The target was a single-stranded DNA endonuclease from Alphaproteobacteria.

Target sequence: MRLLTLEIRATLLINGRNRGADHVPVVKFFNPFGDGVWLATELDEDGDTMFGLADLGYPELGSFSLREMSSIRLPLGMGIERDLLFTGLLPISVWAEAARQTGSIRAAERVVYAATALGGRRNEPLRC

Starting binder sequence: MLERIFNRFYSEAETQELKDAIFGFYELAKTGKATQKELEEEFAELHAELLDEEDKRAFASFYRKAMDAVFNQ

Backbone model:
Amino acid sequence: MRLLTLEIRATLLINGRNRGADHVPVVKFFNPFGDGVWLATELDEDGDTMFGLADLGYPELGSFSLREMSSIRLPLGMGIERDLLFTGLLPISVWAEAARQTGSIRAAERVVYAATALGGRRNEPLRC
Amino acid sequence: MLERIFNRFYSEAETQELKDAIFGFYELAKTGKATQKELEEEFAELHAELLDEEDKRAFASFYRKAMDAVFNQ
């Protein structure tokens, strides 16, 4: 699986030209075997340096490399995956605070999705 | 024991997609005749068919415990 589609890459690059804004996460990556979740808002003009919220056991805002993430090798020839069901919903600052308070991005997802379920955009059941 | 692990994860699975993946792997593993490579290939195929991140992680967790039960007892 490619980590970025052309559309996602274009959106990330546009956001990368406006680093002062509190962007909504465009894409989520995850380790299907264990710890590791990344929410990306920006891609630098180098085509490699992303900015967002990363959680490898402790959630932190910062930069991470697309090439380095693509090079991660997991058992059975697997790698880091893009979450095809992810919707960013709220700005990255809200995600960072929720992750800080709950201890992880995965726990923060429950809070953010619950907070936005009243918006009525999807008919999927809430998780809990 | 493999059967106990299967029963726990199958009962806790909240989606039919995850239940089907757990069952498919268990059916092969319980024969006692599949090699480690065959079980690894079955896992990879079933895991690739899942879409939800929580389902993928839960299936990987089941797989690790199941493989431990089959090969390390």

All structures and changes in binding were computed predictions, not measurements.

The first variant, E40I+D52T, changed two binder residues: E40 in helix 3, which lay against target L76, and D52 in a loop, which formed a salt bridge with target R127. The pair was predicted to destabilize the complex relative to the starting design, which remained the baseline. The variant could not be placed reliably on the target, so its contacts offered no explanation, and neither replacement could be singled out.

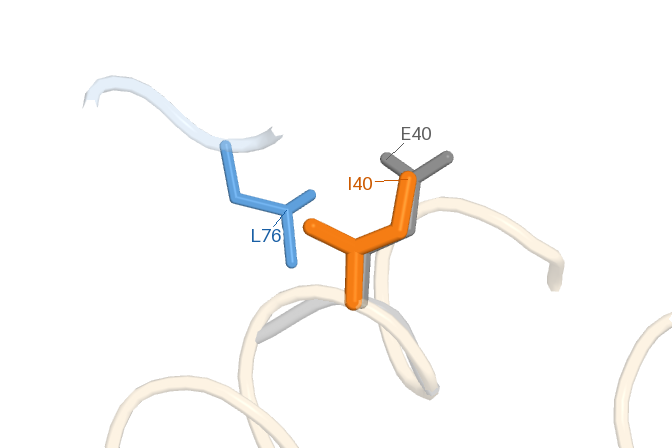
E40I near target L76, with the variant overlaid on the baseline's pose, the old side chain in gray, the new one in orange and the target residue in blue. These views use one predicted model apiece and draw its polar contacts as dashes; only those that persist from model to model count as bonds in the text.

E53F replaced a glutamate in binder helix 4 that formed salt bridges with target K28 and R106, touched F30, and sat near the like charges of D83 and E109. This replacement was predicted to destabilize the complex and was set aside. No dependable binding geometry emerged. A bulky aromatic ring may have fitted poorly among so many charged side chains, although there were no reliable contacts to confirm it.

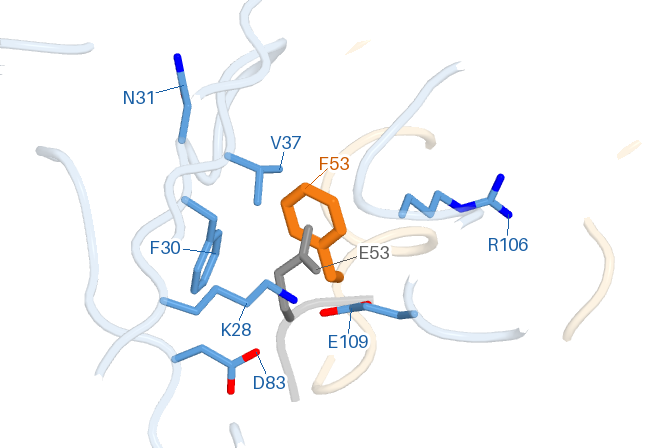
E53F among target K28, F30, D83, R106 and E109.

E53P put proline in place of the same glutamate, with its mixture of attractive and repulsive neighbors. It was predicted to stabilize the complex greatly and became the baseline. Binder P53 rested against target F30 and D83, while binder E54 picked up a salt bridge to target R106. The small, uncharged ring probably relieved repulsion from the target's acidic residues while keeping a nonpolar contact. Proline also tends to be well tolerated at the start of a helix, where this residue sat.

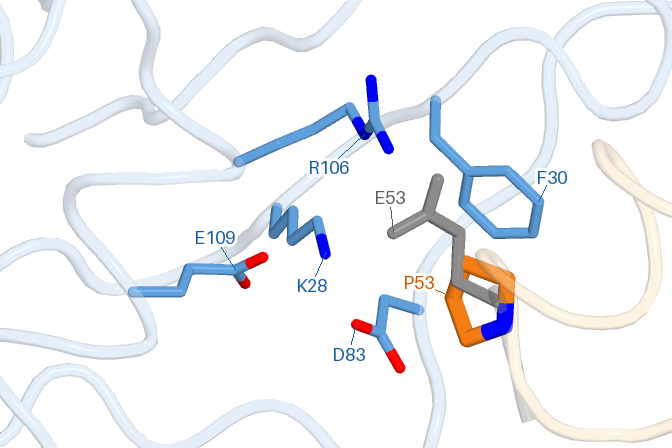
E53P with target K28, F30, D83, R106 and E109.

In H47L+R64Y, the binder's helix 3 histidine had contacted target P32 and M78, and its helix 4 arginine had hydrogen-bonded to the backbone of target F33. Together the replacements were predicted to destabilize the complex, and neither was kept. Binder L47 touched target M78 alone, Y64 lay against target F33 without the hydrogen bond, and binder F43 lost contact with target M78. Leucine may have covered this surface less well than a flat ring, but its effect could not be separated from that of R64Y.

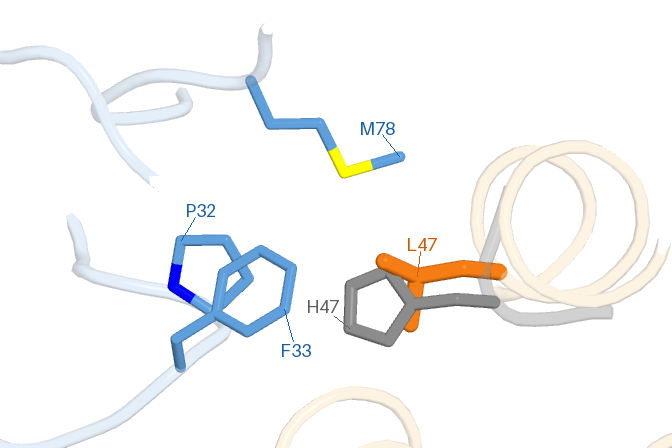
H47L beside target P32, F33 and M78.

F43Y+A44I altered neighbors in binder helix 3. F43 had contacted target F33, L76 and M78, whereas A44 only grazed M78. The variant was predicted to destabilize the complex severely, leaving the baseline unchanged. Binder Y43 kept the same partners and I44 reached target L76, so the contacts alone did not explain the loss. A hydroxyl in a nonpolar patch could have been costly, as could a β-branched side chain crowded against the helix.

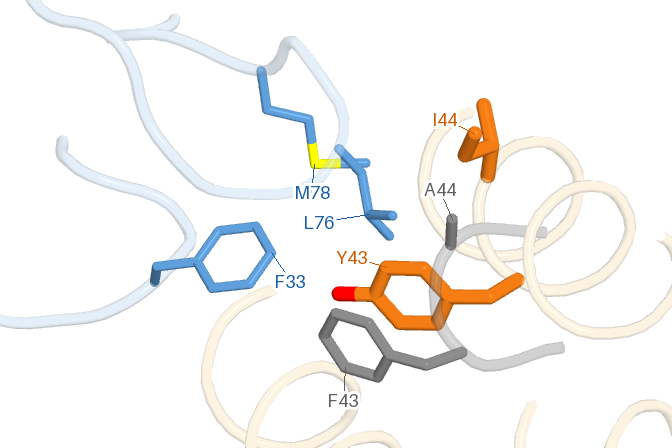
F43Y+A44I with target F33, L76 and M78.

A44L+Y63F changed two binder residues with marginal contacts: A44 in helix 3 brushed target M78, and Y63 in helix 4 brushed target L76. This combination was predicted to stabilize the complex, and both replacements joined E53P in the baseline. Binder L44 settled against target L76 and M78, and F63 against L76, although binder F43 lost its contact with M78. Fuller nonpolar coverage around target L76 was the likely benefit, with each replacement's share unresolved.

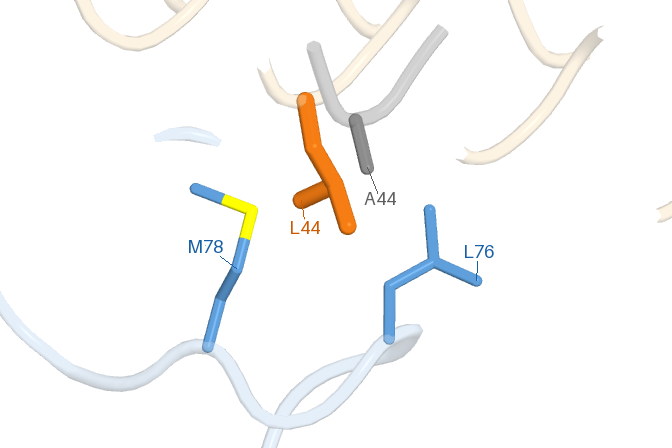
A44L next to target L76 and M78.

E14S replaced a binder loop glutamate that formed a salt bridge with target R110. The predicted stability of the complex was essentially unchanged, and the baseline stayed as it was. S14 made no persistent contact with the target. The salt bridge apparently contributed little, as is common when a charge pair competes with water.

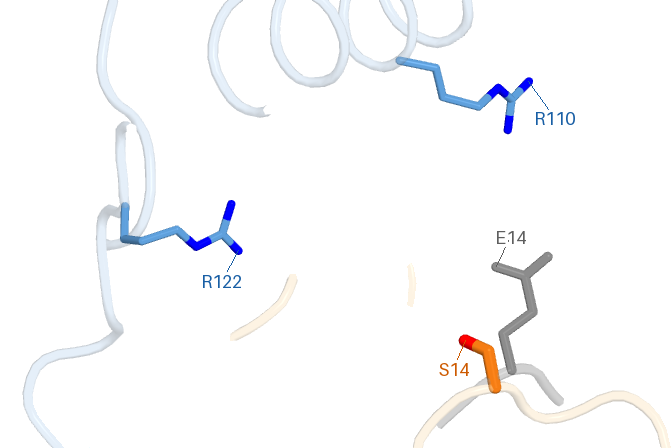
E14S with target R110 and R122.

Binder K56, in helix 4, lay against target F30 and E81 and formed a salt bridge with the latter. Exchanging it for another positive residue, K56R, was predicted to destabilize the complex strongly, so lysine was retained. R56 kept the salt bridge and the F30 contact but no longer packed against E81, while binder R57 gained a contact with target P32. These modest changes did not account for the size of the loss. Possibly the broad guanidinium group fitted poorly in a space suited to the slimmer lysine.

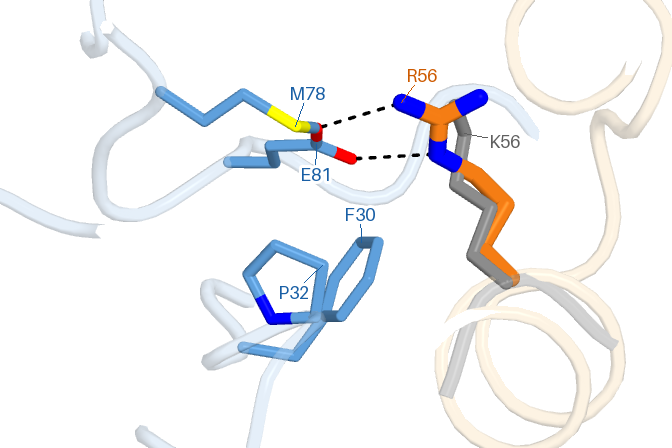
K56R among target F30, P32, M78 and E81.

R57E reversed the charge of a binder helix 4 residue that touched target R106 despite their shared positive charge. The reversal was predicted to destabilize the complex and was not carried forward. E57 formed a salt bridge with target R106, and binder E54 gained one with target R110, but E57 also sat near the negative charge of target D35. One repulsion seemed to have been traded for another, with the packing of the long arginine side chain lost as well.

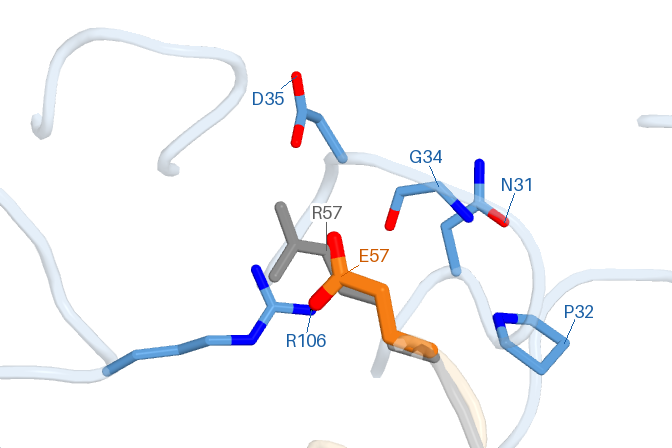
R57E near target N31, P32, G34, D35 and R106.

E40M placed methionine at the binder helix 3 position where glutamate leaned on target L76. It was predicted to destabilize the complex markedly, and E40 stayed in the baseline. M40 still touched L76 and found no new partner, leaving the result unexplained by contacts. The position may have been exposed enough to favor a charged tip, with the glutamate's methylene groups already supplying the nonpolar contact.

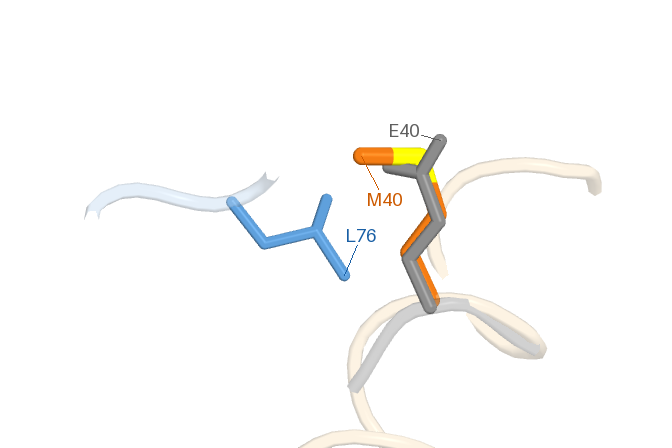
E40M beside target L76.

F43V shortened a binder helix 3 side chain that spanned target F33 and L76. The smaller residue was predicted to destabilize the complex, and the variant was dropped. V43 held on to L76 but lost F33, while binder R57 gained a contact with target P32. Valine probably lacked the reach to connect both parts of this nonpolar surface. Taken with the earlier tyrosine-containing variant, this suggested a preference for a large ring without a polar group.

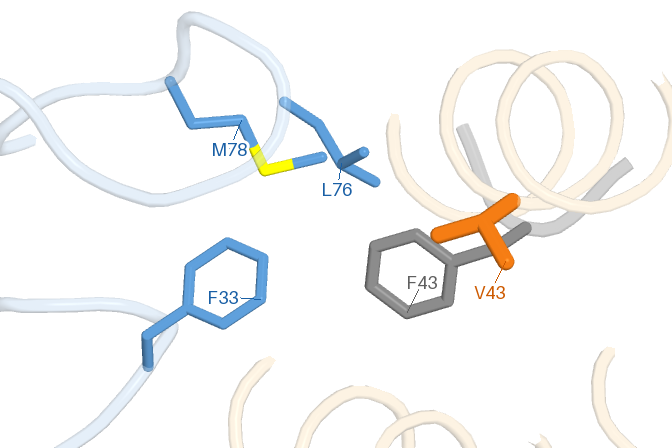
F43V with target F33, L76 and M78.

E14N+R64M replaced the binder loop glutamate paired with target R110 and the helix 4 arginine that both touched target F33 and hydrogen-bonded to its backbone. The variant was predicted to stabilize the complex and became the baseline, carrying both replacements. N14 had no lasting target contact, and M64 lay against F33 without the hydrogen bond. A flexible nonpolar side chain plausibly suited that aromatic neighbor. The neutral result for E14S pointed toward position 64, but R64M was not tested alone.

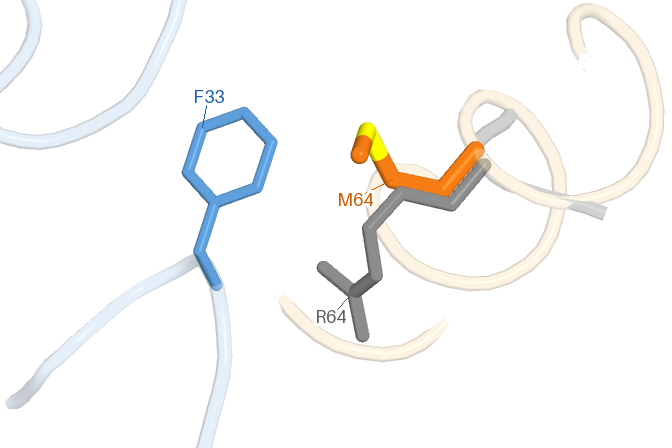
R64M next to target F33.

In E40L+E54P, the binder gave up one glutamate that contacted target L76 from helix 3 and another that formed a salt bridge with target R106 from helix 4. These replacements were predicted to destabilize the complex greatly and were discarded. The variant's placement was too uncertain to assign contacts. Possible causes included a nonpolar residue at position 40, loss of the salt bridge, and backbone strain from a second proline directly after binder P53.

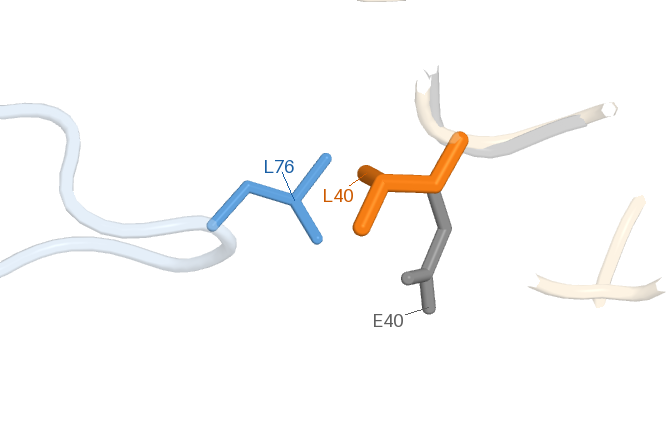
E40L near target L76, with the variant superimposed on the baseline's pose.

A48F enlarged an alanine in binder helix 3 that had made no consistent contact with the target. Predicted to stabilize the complex, it was taken into the baseline. F48 reached target M78. Nearby, binder H47 gained contacts with target P32 and E81, including a hydrogen bond to E81, while binder K56 lost its packing against E81 but kept the salt bridge. The ring probably extended the nonpolar interface and may also have helped seat the neighboring histidine.

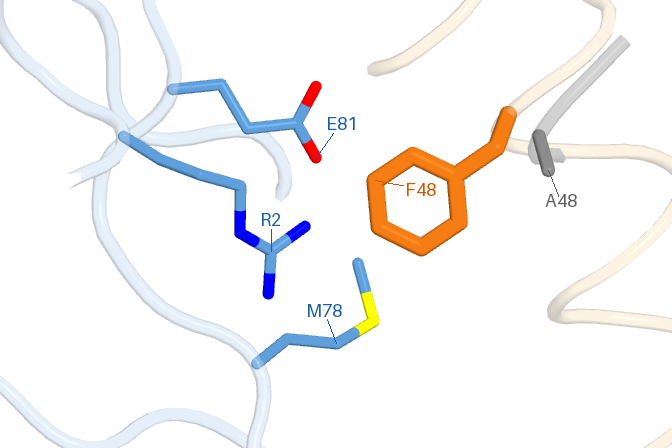
A48F with target R2, M78 and E81.

H47Y+D52N changed the binder helix 3 histidine, which touched target P32, M78 and E81 and hydrogen-bonded to E81, along with a loop aspartate that only skimmed target L85. The pair was predicted to leave the complex about as stable as before and was not adopted. Y47 reproduced the histidine's contacts, including the hydrogen bond, and N52 remained at the fringe of L85. Position 47 appeared to accept either ring, perhaps because each combined a flat surface with a hydrogen-bond donor.

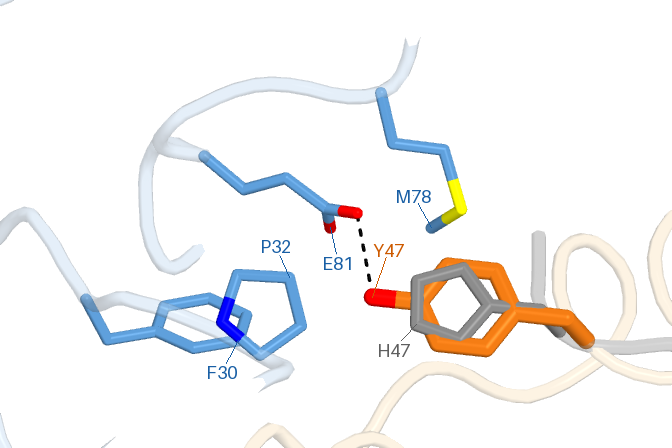
H47Y among target F30, P32, M78 and E81.

F48L+A60R replaced the binder helix 3 phenylalanine resting on target M78 and the helix 4 alanine facing target F33. This variant was predicted to destabilize the complex sharply, so the baseline stood. L48 made no sustained target contact, while R60 still touched F33. Binder F43 lost target M78, and binder H47 and R57 both lost target P32, although binder D52 gained contact with target L85. Leucine may have been too short, or arginine may have wedged the surfaces apart; the variant did not distinguish these effects.

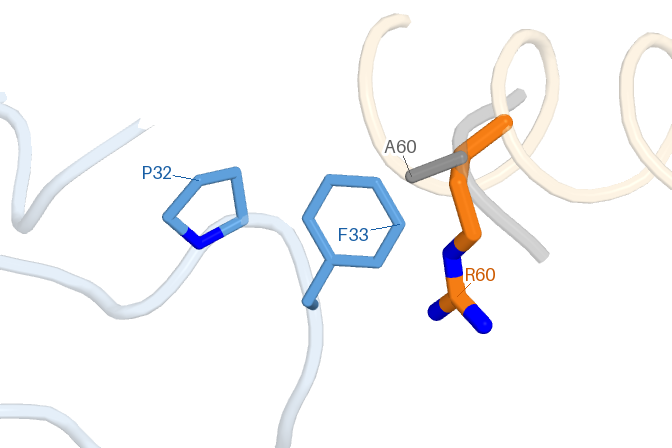
A60R beside target P32 and F33.

The best design of the series carried E14N+A44L+A48F+E53P+Y63F+R64M. Together these replacements were predicted to stabilize the complex greatly relative to the start, and the interface was modelled with confidence.

Final binder sequence: MLERIFNRFYSEANTQELKDAIFGFYELAKTGKATQKELEEEFLELHFELLDPEDKRAFASFFMKAMDAVFNQ

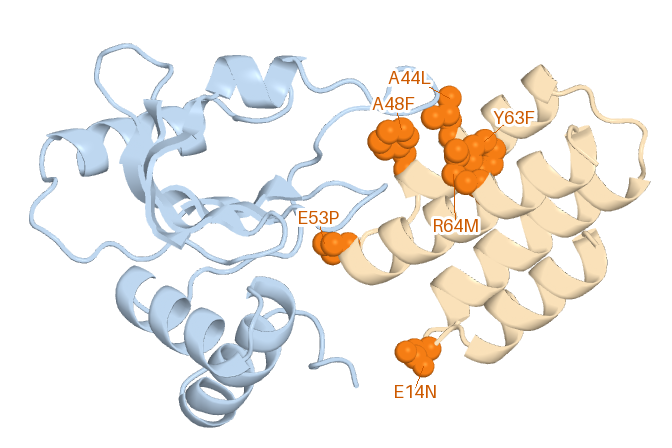
The whole final complex, with the target in pale blue, the binder in pale orange and the side chains that differ from the start as orange spheres.

Overall, the predictions favored a binder that covered the target's nonpolar residues P32, F33, P75, L76 and M78 from helices 3 and 4. On helix 3, this meant an aromatic F43 spanning target F33, L76 and M78, a leucine at 44 against L76 and M78, and a phenylalanine at 48 reaching M78. On helix 4, it meant a small A60 against target F33, nonpolar F63 against L76, and flexible M64 against F33 and P75. Binder L51 added a loop contact with target L85. The preferences at binder positions 44, 47, 60, 63 and 64 rested on paired replacements and were less certain.

Around that patch, the predictions favored a compact proline at binder position 53 against target F30 and D83, and a hydrogen-bonding ring at 47 with a lysine at 56, both directed at target E81. The best design also kept binder E54 and R57 beside target R106, and binder E40 beside target L76, whereas the salt bridge from binder position 14 appeared dispensable. The single replacements to avoid were methionine at 40, valine at 43, phenylalanine at 53, arginine at 56 and glutamate at 57. Pairs containing other nonpolar residues at 40, tyrosine at 43, leucine at 47, proline at 54 or arginine at 60 also fared poorly. Neither conserving a charge nor adding a salt bridge was enough to maintain predicted binding, which seemed to depend more on how each side chain fitted its site.